Scientist: What surface of the target does the binder cover?

Colleague: In the model, it lies across two helices and an adjoining strand near the N-terminus of a bacterial YafQ family toxin. The structures and binding effects we discuss are all predictions, and experiments might show something different.

Scientist: The toxin's sequence is MLKPEFTGQFKKDYKRAVKRGCKPEKLEEVITLLCEEKPLPEKFRDHQLQNSRNYKGMRECHIEPDWLLIYRIEAERLVLELIRTGTHSDLF

The starting nanobody is QVKLEESGGGSVQTGGSLRLTCAASGRTSSLKEMGWFRQAPGKEREFVSGIDLKDGTTGYADSVKGRFTISRDNAKNTVDLQMNSLKPEDTAIYYCAAGAIPGTDFGEEYFSYWGQGTQVTVSS

Here is the predicted structure of the unmutated complex.
Amino acid sequence: MLKPEFTGQFKKDYKRAVKRGCKPEKLEEVITLLCEEKPLPEKFRDHQLQNSRNYKGMRECHIEPDWLLIYRIEAERLVLELIRTGTHSDLF
Amino acid sequence: QVKLEESGGGSVQTGGSLRLTCAASGRTSSLKEMGWFRQAPGKEREFVSGIDLKDGTTGYADSVKGRFTISRDNAKNTVDLQMNSLKPEDTAIYYCAAGAIPGTDFGEEYFSYWGQGTQVTVSS
């Protein structure tokens, strides 16, 4: 089971998302599945960000169509690192 | 997917003590914060105490500081609230709450899981 780690920027992103009316339980469902190393359902459109200057080697999924989660798995440390969350315009 | 069960509520006289326990079950591995809220008749639910499950940082409402102590047992997925020097104004339904995001300053809106509540009654 992976251990989640939260960056300072992710915490700011999360607070902003909640203030905008995003439901925390939807993000928490995805984090739980990732920590358990279970496949994400296809609706979350999980994929690697290979061409991103700022997110190279990281993964992205969609909590909602315009609510993104950017994360990285550090397999040697058994860590799920939570990098950013928000709309596409917030993060790119 | 996470269930919270409170226990330890009851009736005591002013100056008495009670210890509440909240047990978390289900998919608890992502939980980062747990805490206690309370709601007295005719009032809004208010924060009582919270604890960060990783580093043990605690928070308390001003009205309970020095009288209540929150503690955790990560192996059992429990948190306890030791309530000393109880007053009639502590009478309320006490709710356990949990969330998966740390560093929220224990804001009620960041807690996604809630227990059913346990009654605490403090008589004169």

Numbering runs sequentially along each chain, without an antibody scheme, and every mutation is in the binder. What does Pro102 to Tyr in CDR3 do?

Colleague: Predicted affinity decreases. A rigid ring gives way to a large aromatic side chain, but neither the start nor the mutant settles into a reliable position on the toxin, so contacts can't explain it. The start remains our working design, the one each step builds on and is compared with.

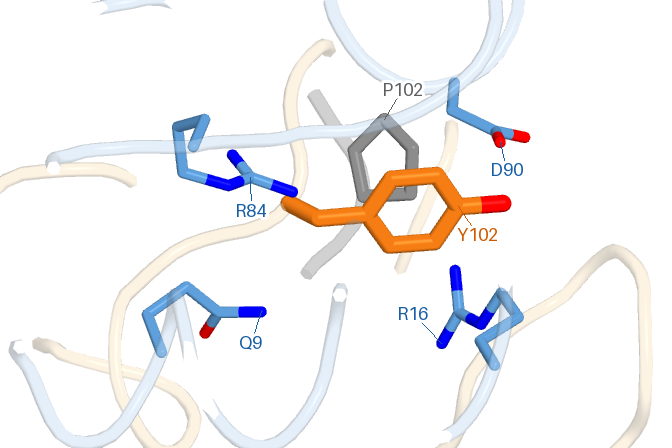
Pro102 to Tyr, old binder overlaid on the new pose, with the old side chain gray, the new one orange and target Gln9, Arg16, Arg84 and Asp90 blue. Only one of the repeated predictions is pictured each time, with dashes for its possible hydrogen bonds; the text goes by what most predictions agree on, which may be fewer bonds.

Scientist: And next door, Ile101 to Thr?

Colleague: That comes out behind in the prediction. Threonine is smaller and more polar, but with the placement uncertain, I can't point to a lost contact.

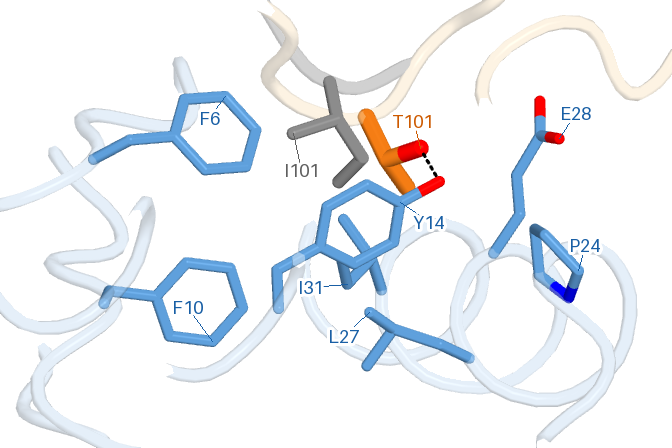
Ile101 to Thr, with target residues including Phe6, Tyr14, Leu27 and Ile31.

Scientist: What about Ser112 to Lys, later in CDR3?

Colleague: Predicted binding is reduced. A small hydroxyl becomes a long, positive side chain, with no dependable partner for either.

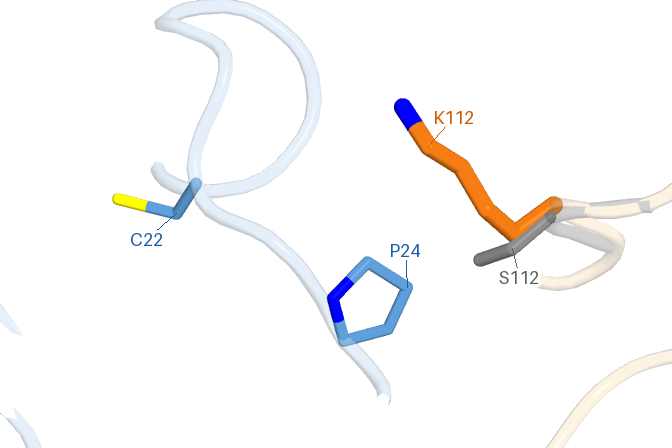
Ser112 to Lys, old binder overlaid on the new pose, with target Cys22 and Pro24.

Scientist: How does Ile101 to Pro fare?

Colleague: It falls behind in the prediction. Proline restricts the backbone and has less reach than isoleucine, though the binding geometry is too doubtful to say whether either matters.

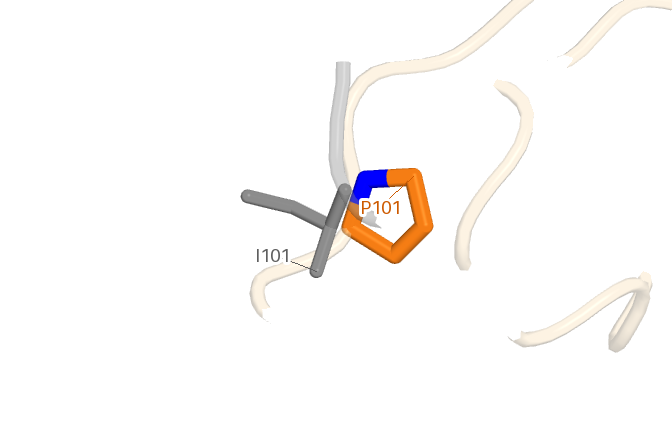
Ile101 to Pro, old binder overlaid on the new pose, with no target residue close enough to draw.

Scientist: Over in CDR1, Ser30 to Gln?

Colleague: Modelled affinity decreases. The side chain stays polar and gets longer, and the nanobody still has no settled placement.

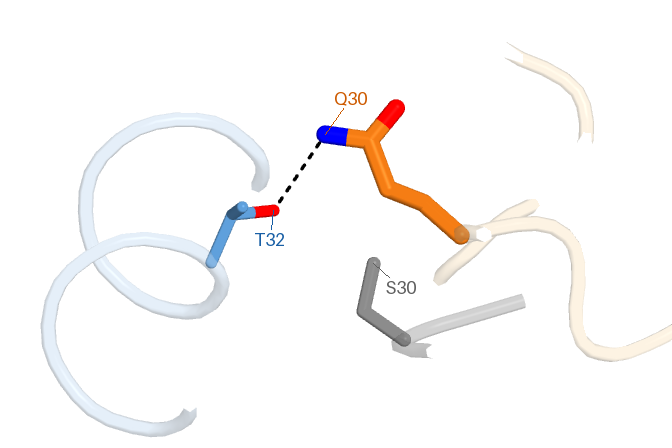
Ser30 to Gln, with target Thr32.

Scientist: What happens with Tyr110 to Ile in CDR3?

Colleague: Predicted binding is reduced. The aromatic ring and its hydroxyl both go, but there are no trustworthy contacts to compare.

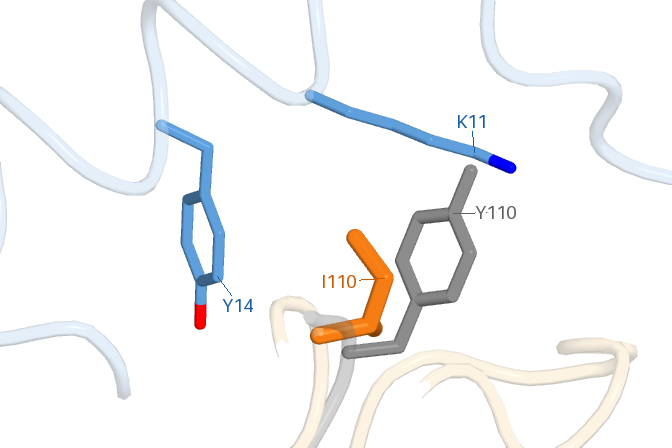
Tyr110 to Ile, old binder overlaid on the new pose, with target Lys11 and Tyr14.

Scientist: And Gly103 to Ser, in the same loop?

Colleague: The prediction puts it behind. Glycine allows turns that other residues find difficult, so loop shape could be involved, but that is a guess without a credible interface.

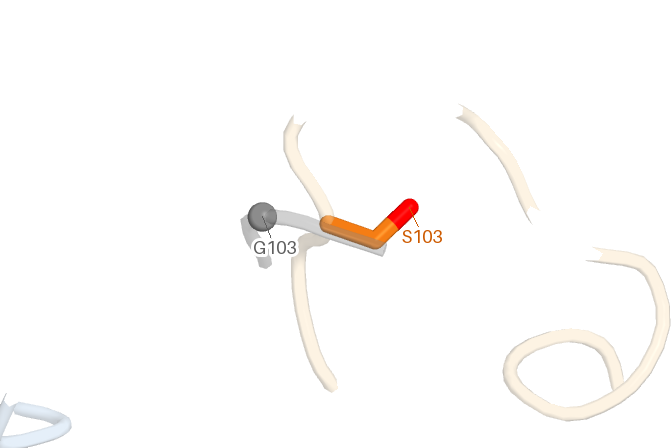
Gly103 to Ser, with no target residue close enough to draw.

Scientist: What does Ser30 to Leu do?

Colleague: Predicted affinity decreases. CDR1 gains a hydrophobic side chain, but the model can't reliably say where it lands.

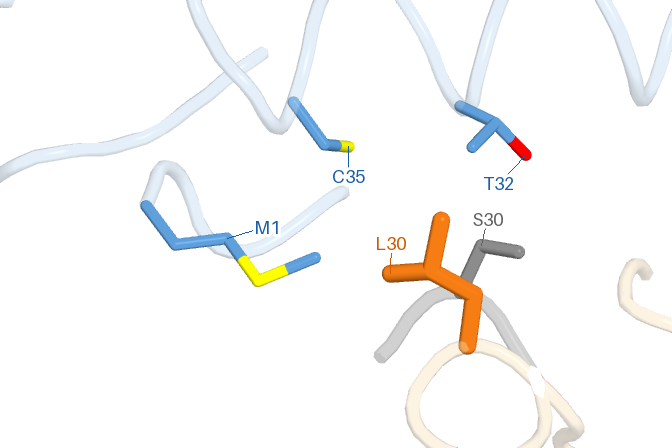
Ser30 to Leu, with target Met1, Thr32 and Cys35.

Scientist: Suppose Asp105 to Gln and Tyr113 to Val come together in CDR3.

Colleague: The pair comes out behind in the prediction. It removes a negative charge and an aromatic ring at once, and the uncertain geometry doesn't separate their effects.

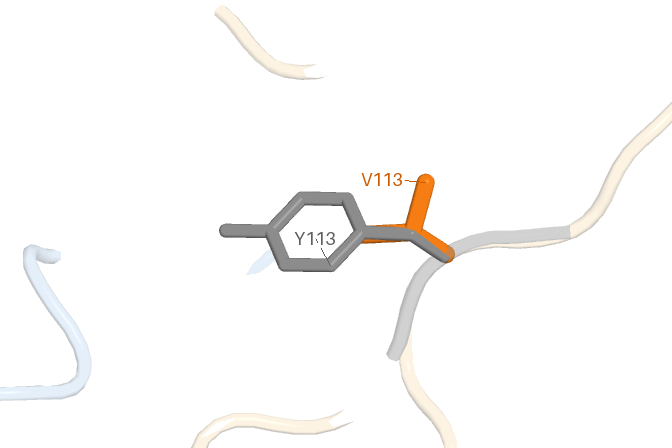
Tyr113 to Val, old binder overlaid on the new pose, with no target residue close enough to draw.

Scientist: How about Ala100 to Lys with Thr104 to Gly, also in CDR3?

Colleague: Computed binding is reduced. The loop gains a positive charge and probably some flexibility, but its placement remains doubtful, and neither mutation can be singled out.

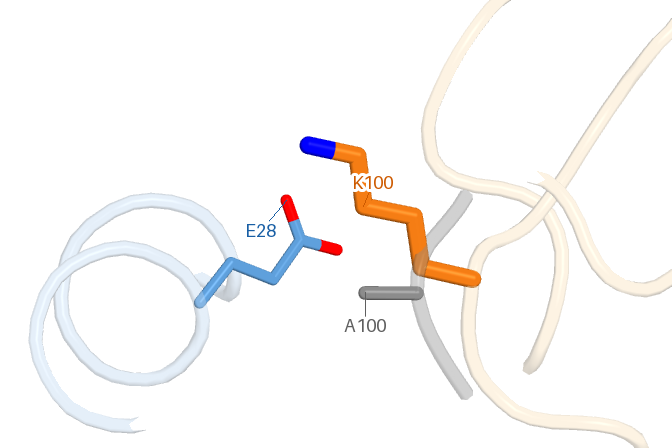
Ala100 to Lys, with target Glu28.

Scientist: And Ile101 to His?

Colleague: Predicted affinity decreases, again with no dependable contacts. Threonine, proline and histidine all trail isoleucine, which suggests that a sizeable aliphatic side chain suits this position.

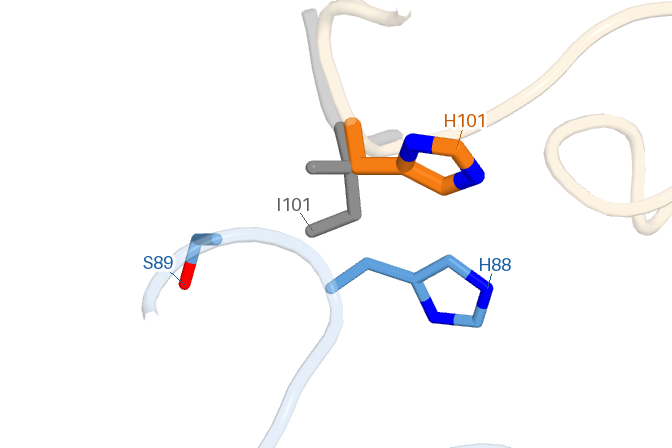
Ile101 to His, old binder overlaid on the new pose, with target His88 and Ser89.

Scientist: What comes of Ser112 to Pro?

Colleague: Predicted binding is essentially unchanged. Losing the hydroxyl and stiffening the backbone leaves the placement unresolved, so the working design is still the starting sequence.

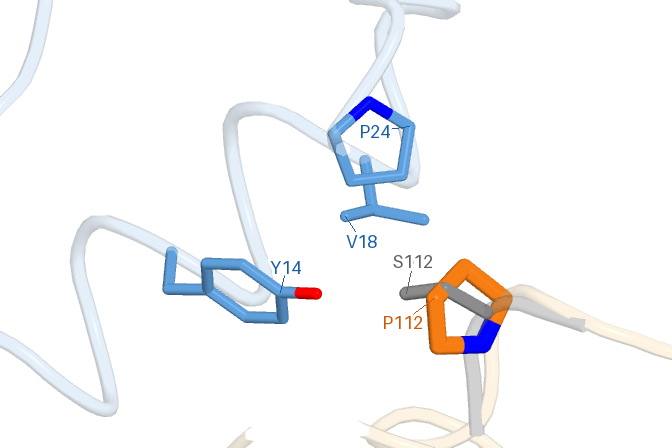
Ser112 to Pro, old binder overlaid on the new pose, with target Tyr14, Val18 and Pro24.

Scientist: In CDR1, what about Lys32 to Gln?

Colleague: Predicted affinity increases greatly, and this becomes the working design. Where there was no reliable arrangement, there is now a defined one, with the binder's Gln32 resting against Phe6 on the target's strand. A neutral amide is probably easier to bury beside an aromatic ring than a charged lysine, which prefers water. That one contact may not account for the whole gain.

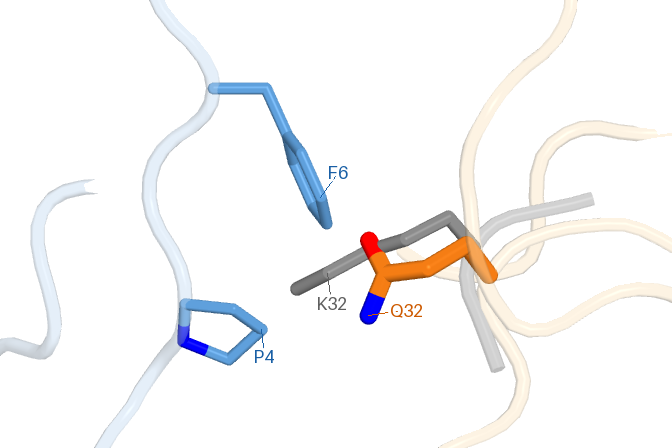
Lys32 to Gln, with target Pro4 and Phe6.

Scientist: With that carried forward, what does Ser30 to Leu do?

Colleague: This time it comes out ahead in the prediction, and we keep it. Serine hydrogen-bonds to the target's Thr32, whereas leucine nestles against the target's Met1, Thr32 and Cys35. Covering that largely nonpolar patch seems to outweigh losing both the hydrogen bond and the binder's Ile101 contacts with target Leu27 and Ile31. The same mutation loses when the binder has Lys32, so its value plausibly depends on the nanobody already being seated.

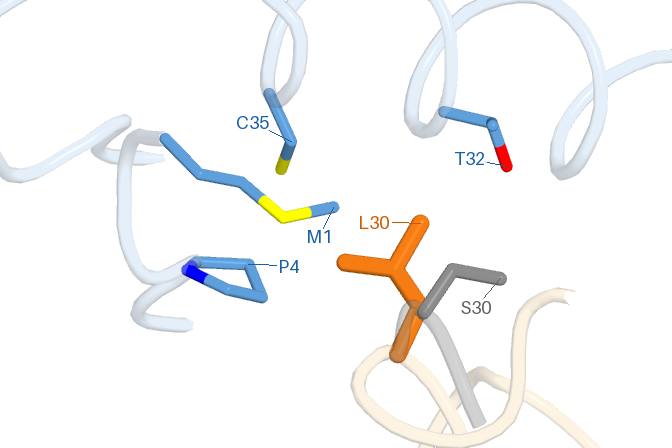
Ser30 to Leu, with target Met1, Pro4, Thr32 and Cys35.

Scientist: What about Gly99 to Arg together with Ala100 to Lys in CDR3?

Colleague: Predicted binding is improved, and both join the working design. Arg99, like the glycine, only grazes the target's Glu28. Lys100 keeps alanine's packing and backbone hydrogen bond with Glu28, and adds a hydrogen bond to the target's Thr32. Elsewhere, the binder's Leu30 reaches target Pro4, and its Ile101 regains target Leu27 and Ile31. The binder's Arg27 stops leaning on target Thr32, and its Tyr110 leaves target Tyr14.

Extra positive charge may suit this acidic helix, but neither mutation is tested alone. Lys100 also appears in the earlier losing pair, with a different companion and background, so it can't simply take the credit.

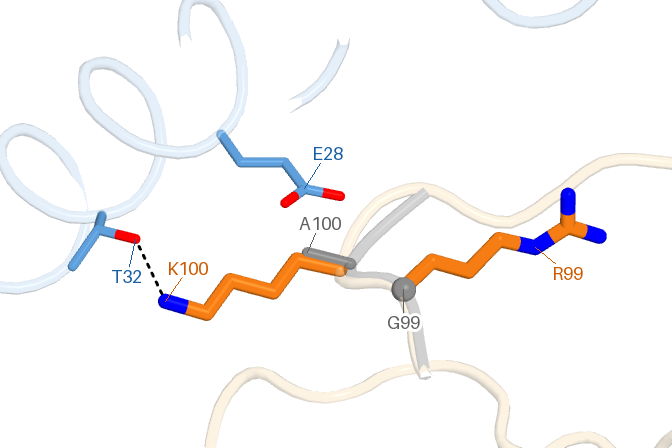
Gly99 to Arg and Ala100 to Lys, with target Glu28 and Thr32.

Scientist: And Arg27 to Lys in CDR1?

Colleague: The two are about level in the prediction, so arginine stays. Either forms a salt bridge with the target's Glu36 while sitting near the similarly charged target Lys38. The positive charge apparently matters more than which group carries it.

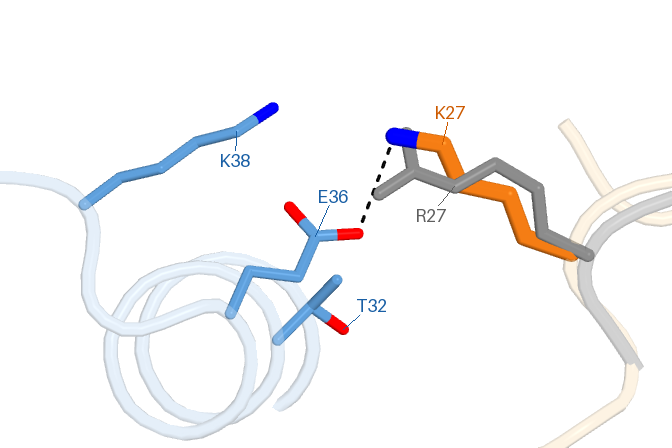
Arg27 to Lys, with target Thr32, Glu36 and Lys38.

Scientist: How does Ser112 to Asp turn out?

Colleague: Predicted affinity decreases sharply, so serine stays. Its hydroxyl hydrogen-bonds to the target's Glu28. Aspartate still touches that residue, but puts a negative charge beside both it and target Glu25, and repulsion is the likely cost. The binder's Lys100 also loses its backbone bond to Glu28, and its Glu109 slips off target Val18. Binder Tyr110 returning to target Tyr14, and binder Arg27 moving away from target Lys38, evidently don't compensate.

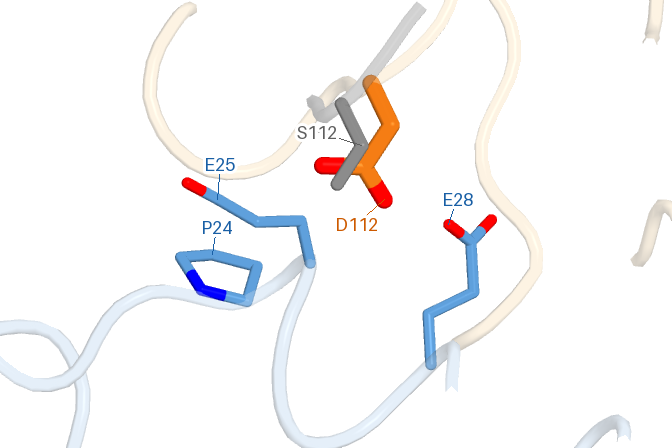
Ser112 to Asp, with target Pro24, Glu25 and Glu28.

Scientist: What about Arg27 to Val with Leu30 to Val in CDR1?

Colleague: They come out behind in the prediction and aren't kept. Val27 has no lasting contact, so the salt bridge to target Glu36 goes, along with the unfavorable approach to target Lys38. The shorter Val30 reaches only the target's Met1, giving up its Pro4, Thr32 and Cys35. The binder's Glu109 also leaves target Val18. Lost charge pairing and lost packing could both contribute.

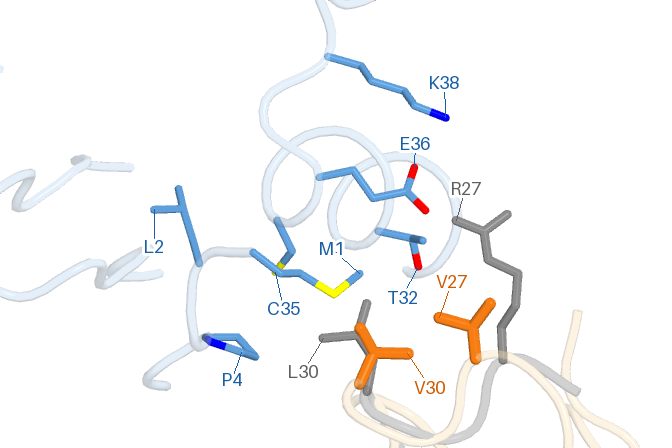
Arg27 to Val and Leu30 to Val, with target residues including Met1, Pro4, Thr32, Cys35 and Glu36.

Scientist: Which design is best overall?

Colleague: The one carrying Ser30 to Leu, Lys32 to Gln, Gly99 to Arg and Ala100 to Lys. Its predicted binding is far better than the start's, and its interface is confidently modelled. Its sequence is QVKLEESGGGSVQTGGSLRLTCAASGRTSLLQEMGWFRQAPGKEREFVSGIDLKDGTTGYADSVKGRFTISRDNAKNTVDLQMNSLKPEDTAIYYCAARKIPGTDFGEEYFSYWGQGTQVTVSS

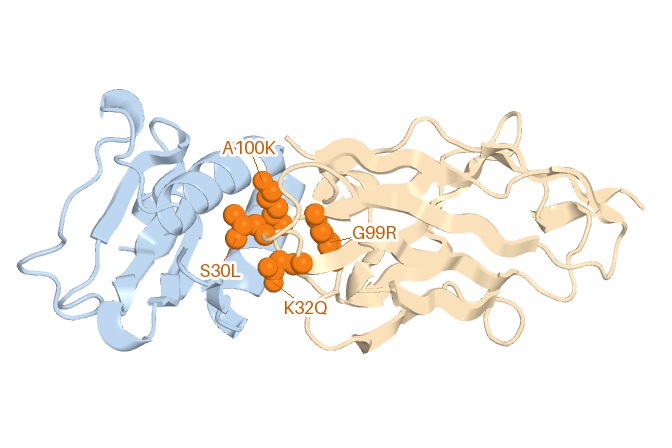
The whole final complex, target pale blue and binder pale orange, with side chains that differ from the start as orange spheres.

Scientist: So what does this target want from a binder?

Colleague: In CDR1, the predictions favor neutral glutamine at 32 against the target's Phe6. With that in place, they favor leucine at 30 over the target's Met1, Pro4, Thr32 and Cys35, and a positive side chain at 27 for its Glu36.

In CDR3, they favor isoleucine at 101, which ends up among the target's Phe6, Tyr14, Leu27, Glu28 and Ile31, with binder Pro102 also covering Phe6. Around target Glu28 they favor the binder's Arg99 and Lys100 as a pair, with Ser112 supplying a hydrogen bond. On the other helix, binder Asp105 forms a salt bridge with target Lys15, and binder Tyr110 hydrogen-bonds to that lysine's backbone and joins binder Glu109 against target Val18. Those roles rest mainly on the final model, since none of these three is mutated once the placement is reliable.

The predictions argue against lysine at binder position 32, smaller or polar replacements at 101, valines at 27 and 30 together, and above all a negative charge at 112, facing the target's Glu25 and Glu28.